Mutating a nanobody against dUTPase

The target is deoxyuridine 5'-triphosphate nucleotidohydrolase (dUTPase): MSEENLELKVEKLSADAILPTRGTEQSVGLDLYSNVEATIKPHDRTAIETGIAVAIPRGYYGRVASRSGLSLKFGLEVGAGVIDPDYRGPLVVILYNHSNIEYKVTKGSRIAQLICEKCALPAIVEVAAGSFKSEKDLQTERGTKGFGSTGV

The starting nanobody, numbered sequentially along its chain, is: QVQLVESGGGLVQAGGSLRLACIASGRYLDLFWFAWFRQAPGKEREFVAAIGLSGRYTYYGESVKGRFTISRDNAKNTVYLQMNRLKPEDTAVYFCAARVILYSNPRNPNAYDFWGQGTQVTVSS

Backbone model:
């Protein structure tokens, strides 16, 4: 599948919500904006509503990531932030404040970034206990009897 | 733990109004979504309304849209349901529910971790 026509469909949940924006054409992250005023107490966290919902393209997941300036200057860090491609509910940013100073989130400020990351959804296969210790079923091309050369 | 206590139910004539209240107690209440569901005898629980953390984002069931208004007062840890232009089909037990906000559909009753005991609303014709 070509990735040249990827779209991030976005719904505003309120008229004054701000759509995600790219800082430069080569920025991997899309800025996410607060739709609320909030205060994050020192050494605490809160949830910040963006006022949007998104449809992450199939084959990807959305990752809500910290902004480096907020992390360095104010000790802010995004928690959780895995958005499945079938999620259509409100996008909420969890922000931790690791500093000794409260942080005031203003409405319309950039609080995080959203990255669409390609991912696999592998099937889960259980192996028997001890399978990786013996290496017999998972031997590389180097194994033989006694594990010295290829065992095929 | 979160506890939810509903009030404001009762008997009202069709076309009338009622205001339900849900008083929440517990920790981190400002991080919860709240909702109202209702259940008539012999029927599944029906989504009525939900409200997000700030009170800015509201969702309504189609049968109540335009007649009911959900609101919250975070200083009082109280969620309200203003019900106007009531109809006999609005007769049900109304439940307040709460969940920690994460990535799930606010209309899905299985997404809600805490429930009140319900308050009866009866609309006579």
């Amino acid at each position: 599948m070509s990735e040249e026509n990827l779209e991030l469909k976005v719904e505003k949940l309120s008229a004054d919500a701000i759509l995600p924006t790219r800082g430069t054409e080569q920025s991997v992250g899309l800025d996410l904006y607060s739709n609320v005023e909030a205060t994050i107490k020192p050494h605490d966290r809160t949830a910040i509503e963006t006022g949007i919902a998104v449809a992450i393209p199939r084959g990807y997941y959305g990752r809500v990531a910290s902004r480096s300036g907020l992390s360095l200057k104010f000790g802010l860090e995004v928690g959780a932030g895995v958005i499945d491609p079938d999620y259509r509910g409100p996008l909420v940013v969890i922000l931790y404040n690791h500093s000794n100073i409260e942080y005031k989130v203003t409405k319309g400020s950039r609080i995080a970034q959203l990255i669409c990351e390609k991912c696999a959804l592998p099937a889960i296969v259980e192996v028997a206990a001890g399978s990786f210790k013996s290496e017999k079923d998972l031997q590389t091309e180097r194994g033989t009897k006694g594990f010295g050369s290829t065992g095929v | 733990q979160v506890q939810l206590v509903e009030s404001g139910g009762g008997l009202v004539q069709a076309g009338g109004s009622l205001r339900l209240a849900c008083i929440a107690s517990g920790r981190y209440l400002d991080l919860f979504w709240f909702a109202w569901f209702r259940q008539a005898p012999g029927k599944e629980r029906e989504f009525v309304a939900a409200i997000g953390l700030s009170g800015r984002y509201t969702y309504y069931g189609e049968s109540v849209k335009g007649r009911f208004t959900i609101s919250r007062d975070n200083a009082k840890n109280t969620v309200y349901l203003q019900m106007n232009r009531l109809k006999p089909e609005d007769t049900a037990v109304y439940f307040c529910a709460a969940r920690v906000i994460l990535y799930s559909n606010p209309r899905n009753p299985n997404a809600y971790d805490f429930w009140g005991q319900g308050t009866q609303v009866t609309v006579s014709s």

All structures and outcomes here are predicted computationally, not measured by experiment.

What does Y28F+I101R+L102N do to the starting design? Binder Y28 rests against target R45, I101 lies on target A47 and V92, and L102 grazes target Y87. The variant ranks lower, so the starting design remains the current lead. The calculation cannot place the variant reliably, which leaves its contacts unknown. A charged arginine may be a poor partner for alanine and valine, but any of the three mutations could be responsible.

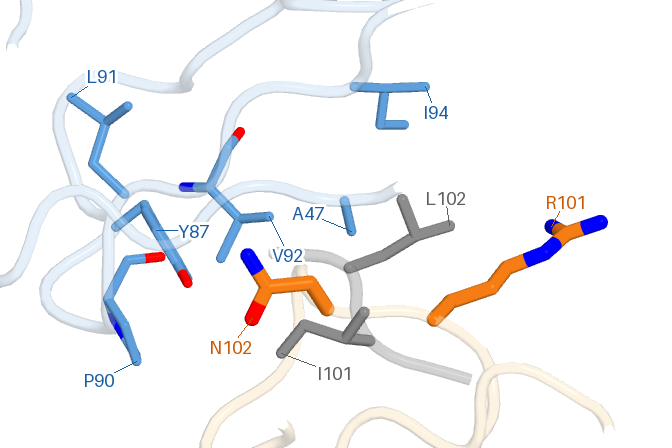
L102N and I101R, overlaid on the earlier pose near target A47, Y87, V92 and I94, with old side chains in gray, new ones in orange and target residues in blue. Each close-up shows one of several predicted models, with close polar atoms joined by dashes; the description keeps to bonds found in a majority of the models.

How does W33F+L102F+S104Q fare? Binder W33 sits on target P90, while L102 and S104 only brush target Y87. The design ranks about the same, and the mutations are left behind. Its position on the target is too uncertain to say what the new side chains touch.

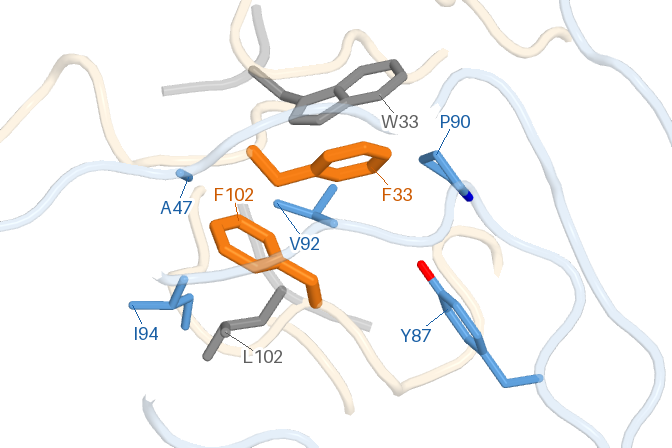
L102F and W33F near target A47, Y87, P90, V92 and I94.

What about S54A+Y59W+S104V? Binder S54 hydrogen-bonds to target E49 through both side chain and backbone, Y59 leans on target P90, and S104 lies at the edge of target Y87. Predicted binding is essentially unchanged, and the current lead stays. Alanine has no hydroxyl to offer E49, but without a trustworthy pose there is no telling whether anything compensates.

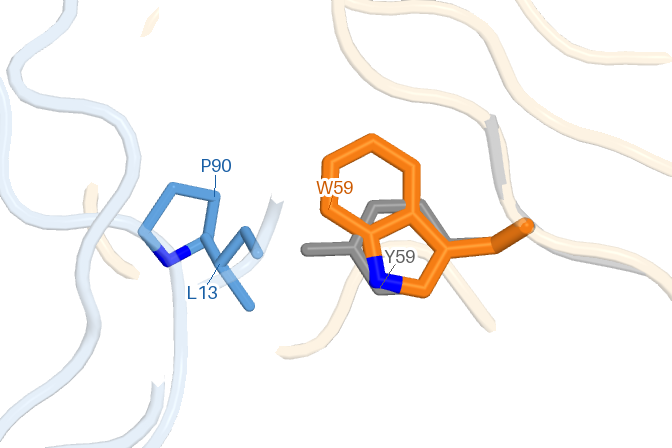
Y59W, overlaid on the earlier pose beside target L13 and P90.

What happens with G52I+S54R+Y103M? In the binder's CDR2 loop, G52 scarcely reaches target E49, to which S54 hydrogen-bonds. In CDR3, Y103 lies against target G81, V82, I83 and Y87 and hydrogen-bonds to the backbone of target V92. This step ranks higher and becomes the current lead.

M103 nestles among target G81, I83, Y87 and L91, and its backbone pairs with that of target D84. I52 reaches target P90, while R54 finds no lasting partner. Elsewhere, binder W33 moves from target P90 to Y87, L53 loses its backbone bond to target E49 and gains P90 and V92, and R56 loses a salt bridge to target D16. Better nonpolar packing may outweigh the lost polar bonds, though no single mutation can take the credit.

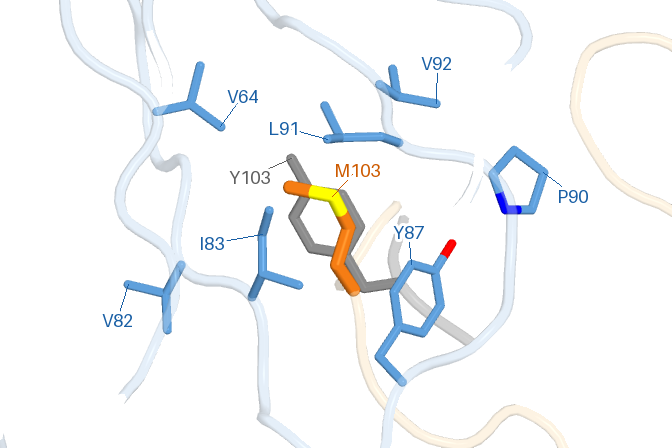
Y103M among target V64, V82, I83, Y87, P90, L91 and V92.

Does Y28W change anything? In CDR1, the binder's tyrosine both lies against target R45 and hydrogen-bonds to it. The mutation is predicted to be harmless but brings no gain, and it is not kept. Tryptophan still contacts R45 without the hydrogen bond, and binder Y59 picks up target G89 and P90. That bond may be worth little, or the new packing may offset its loss.

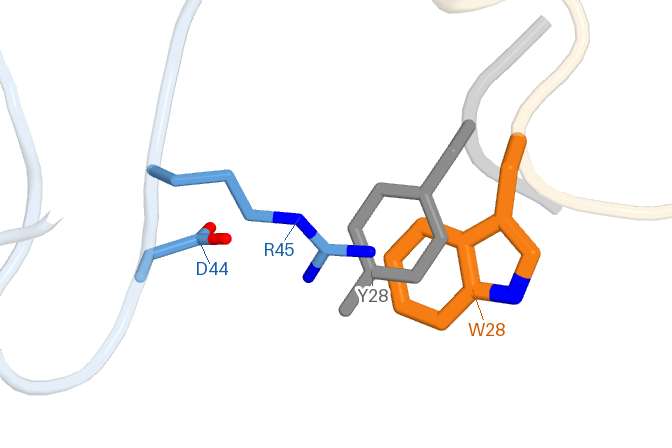
Y28W beside target D44 and R45.

And R99K, at a CDR3 position with no persistent target contact? The calculation favors it, and it joins the current lead. Lysine keeps the positive charge and likewise has no stable partner on the target, so the contacts do not explain the gain.

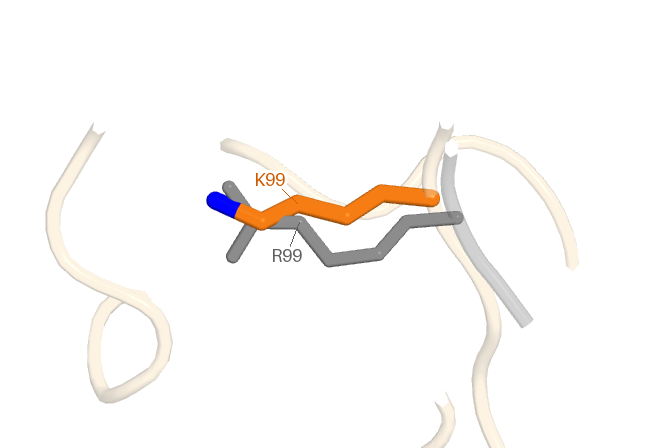
R99K, with no target residue near enough to show.

How does Y28T+M103Y+N108G compare? Binder Y28 hydrogen-bonds to target R45, M103 sits among target G81, I83, Y87 and L91, and N108 has no regular contact. Predicted binding is far weaker, and the step is discarded. T28 only skims R45. Y103 keeps the backbone bond to target D84 and regains its bond to target V92, so it is hardly short of contacts. The rigid ring may suit this site less well than flexible methionine, although the other two mutations could also contribute.

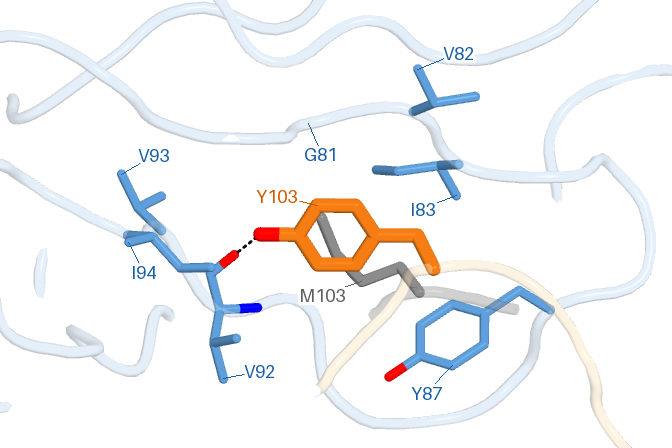
M103Y among target G81, V82, I83, Y87 and V92.

What comes of Y59W+I101L+S104Y? In the current lead, Y59 covers target G89 and P90, I101 touches target V92, and S104 grazes target D84 and Y87. The combination ranks lower and is dropped. W59 and L101 keep the same partners, and Y104 adds packing against target V82 and D84. The contacts give no clear reason for the decline, but they show that touching more of the target need not improve a prediction.

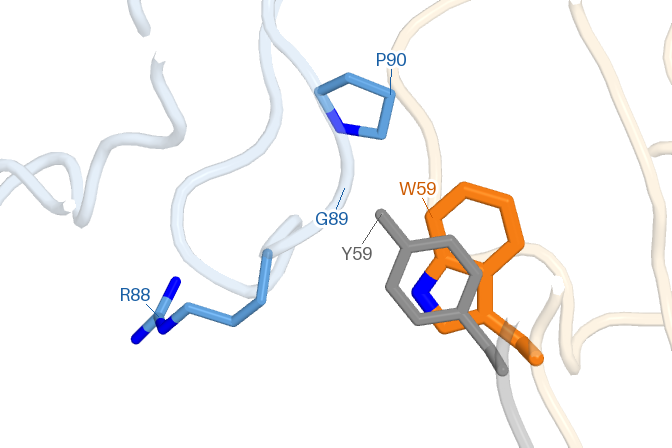
Y59W near target R88, G89 and P90.

What is the effect of P106F, where the binder's CDR3 proline rests on target Y87? The mutation is predicted to be helpful and is carried forward. Phenylalanine holds on to Y87 and extends to target G89, while binder Y28 stops packing against target R45. The gain belongs to this one mutation, plausibly because an aromatic ring covers the target's tyrosine better than proline does. Removing proline may also let the loop settle differently.

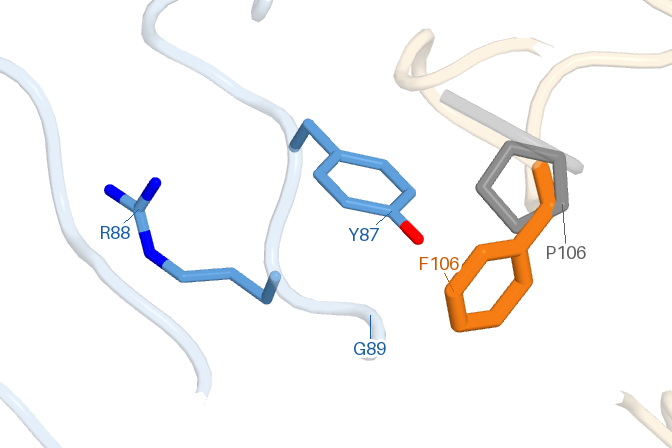
P106F beside target Y87, R88 and G89.

Where does L102T+M103Y+F106P land? Binder L102 lightly touches target Y87, F106 covers target Y87 and G89, and M103 occupies its nonpolar site with a backbone bond to target D84. The calculation strongly disfavors this step, so the current lead stands. T102 remains marginal, P106 gives up G89, and Y103 bonds to the backbone of target V92 instead of D84. Undoing P106F probably accounts for some of the loss, and tyrosine at 103 again accompanies a large drop.

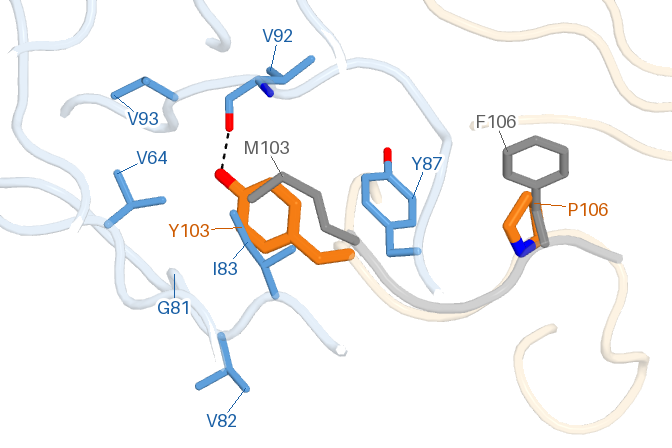
M103Y and F106P near target V64, G81, I83, Y87 and V92.

What does F34M+I101S+A111S bring? Of these binder residues, only I101 has a consistent partner, target V92. Predicted binding is stronger, and all three mutations enter the current lead. None of the new side chains touches the target steadily. Instead, binder Y28 packs against and hydrogen-bonds to target R45, W33 regains target P90, and F106 slips off target G89. The benefit may come indirectly from the way the loops sit, and it cannot be assigned to one mutation.

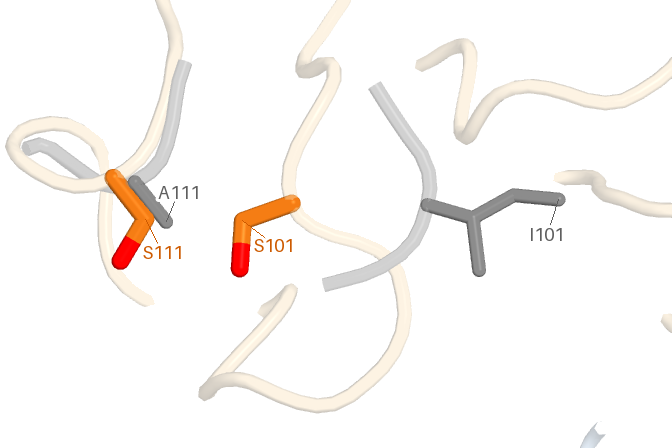
I101S and A111S, with the old binder overlaid on the new pose and no target residue close enough to draw.

Does V100N matter, given that this CDR3 valine has no lasting contact with the target? The variant ranks level with the current lead and is not adopted. Asparagine finds no partner either, which may be why the change in polarity is tolerated. Binder M103 loses touch with target V92 at no evident cost.

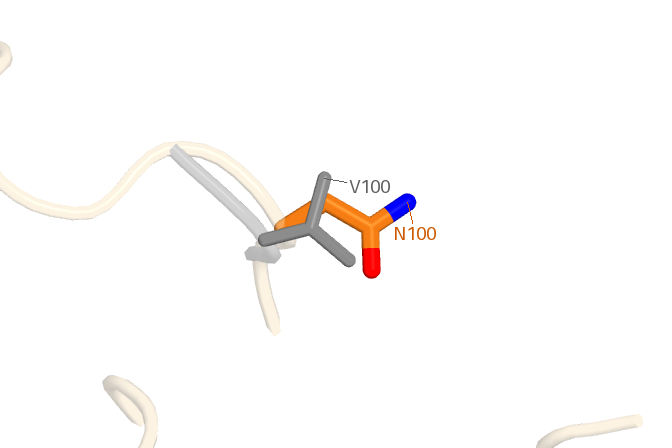
V100N, with no target residue in drawing range.

What follows from F106S, at the binder ring that lies on target Y87? It is predicted to be harmful, so phenylalanine stays. Serine makes no stable contact, and a new one between binder W33 and target G89 does not make up the difference. Phenylalanine now outranks both proline and serine in single mutations, suggesting that a broad nonpolar face against Y87 is what counts.

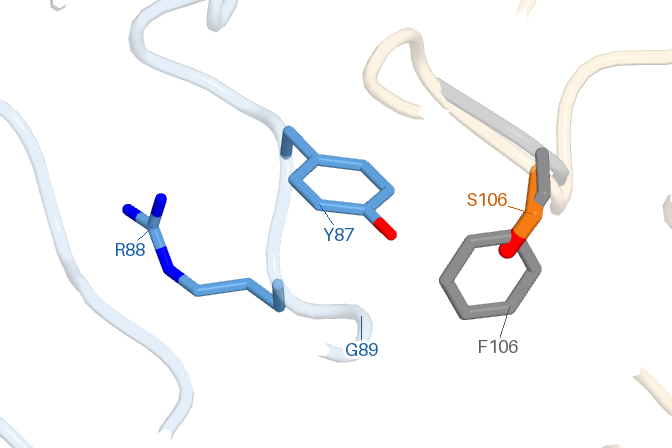
F106S beside target Y87, R88 and G89.

How does the calculation treat L102M+M103L+S104I? By now binder L102 touches target I94 and makes a backbone hydrogen bond to target Y87. M103 contacts target G81, I83, Y87, L91 and V92 and bonds to D84, while S104 brushes target D84 and Y87. The design ranks far lower and is set aside.

M102 reaches target V92 and I94 but lacks the Y87 bond, L103 loses V92 and the D84 bond, and I104 stays peripheral. Binder Y28 and W33 also let go of target R45 and P90, respectively, though F106 regains target G89. These residues may be too different in shape to seat the CDR3 backbone in the same way, even though swapping leucine and methionine looks conservative.

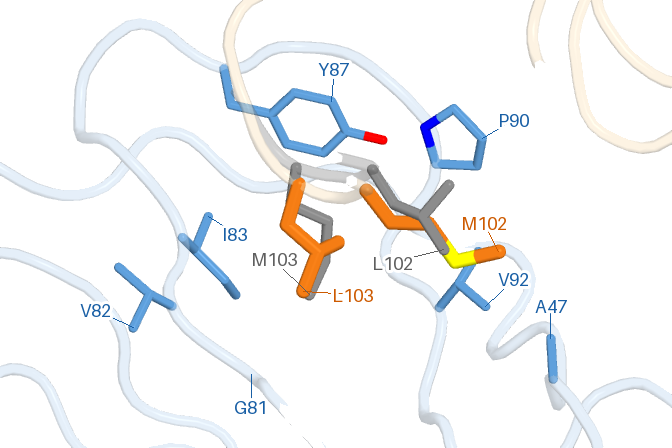
M103L and L102M near target A47, G81, I83, Y87 and V92.

What does Y28T do by itself, replacing the binder tyrosine that rests on and hydrogen-bonds to target R45? Predicted binding hardly moves, and the current lead is retained. Threonine has no steady hold on the target, and binder M103 loses target V92. As with Y28W, the bond to R45 looks dispensable. That points toward M103Y or N108G as the source of the earlier large drop, although the surrounding design has since changed.

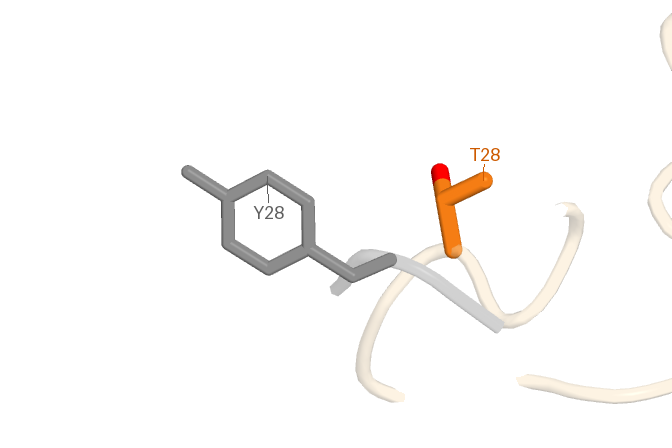
Y28T, with the old binder overlaid on the new pose and no target residue near enough to show.

What is the result of Y28F+Y59F+L102R? Binder Y28 engages target R45, Y59 sits on target P90, and L102 contacts target Y87 and I94. Predicted binding is much weaker, and the step is rejected. The nanobody shifts on the target, leaving all three new residues without stable contacts, while W33 loses target P90 and M103 loses target V92. A long, charged arginine in place of the leucine beside I94 is a plausible cause, but the missing tyrosine hydroxyls cannot be excluded.

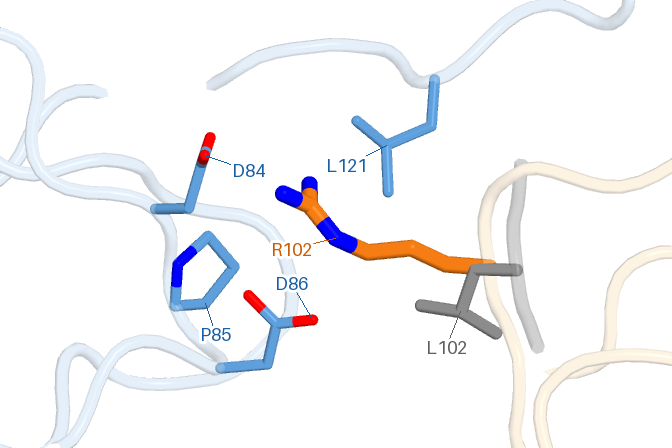
L102R, with the old binder overlaid on the new pose near target D84, P85, D86 and L121.

The best design overall carries F34M+G52I+S54R+R99K+I101S+Y103M+P106F+A111S. It ranks far higher than the start, and its interface is predicted with confidence. Its sequence is: QVQLVESGGGLVQAGGSLRLACIASGRYLDLFWMAWFRQAPGKEREFVAAIILRGRYTYYGESVKGRFTISRDNAKNTVYLQMNRLKPEDTAVYFCAAKVSLMSNFRNPNSYDFWGQGTQVTVSS

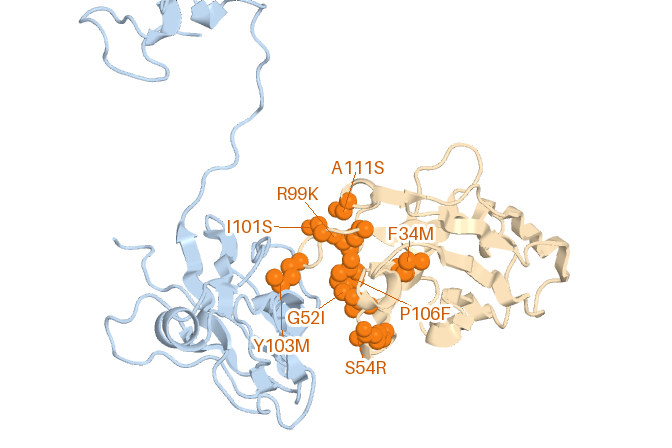
The final complex, with the target in pale blue, the binder in pale orange and side chains that differ from the start as orange spheres.

What does this target want from a binder? The predictions favor nonpolar packing along target G81 to I94, especially around Y87 and P90, supported by backbone hydrogen bonds. In the binder's CDR3, that means leucine at 102 against target Y87 and I94, methionine at 103 among target G81, I83, Y87, L91 and V92 with a backbone bond to D84, and phenylalanine at 106 on target Y87. Of these, only position 106 is tested in isolation. Binder W33, I52, L53, Y57 and Y59 surround target P90 with aromatic and aliphatic side chains. Polar contacts complete the modelled interface: binder R56 forms a salt bridge and Y57 a hydrogen bond with target E49, and binder N105 hydrogen-bonds to target D86.

The calculation also favors lysine over arginine at binder position 99, for no visible reason, and tolerates tryptophan or threonine at 28 and asparagine at 100. It disfavors serine or proline at 106. Tyrosine or leucine at 103 and polar or charged residues at 102 also look best avoided, with the caution that each is tried only alongside other mutations.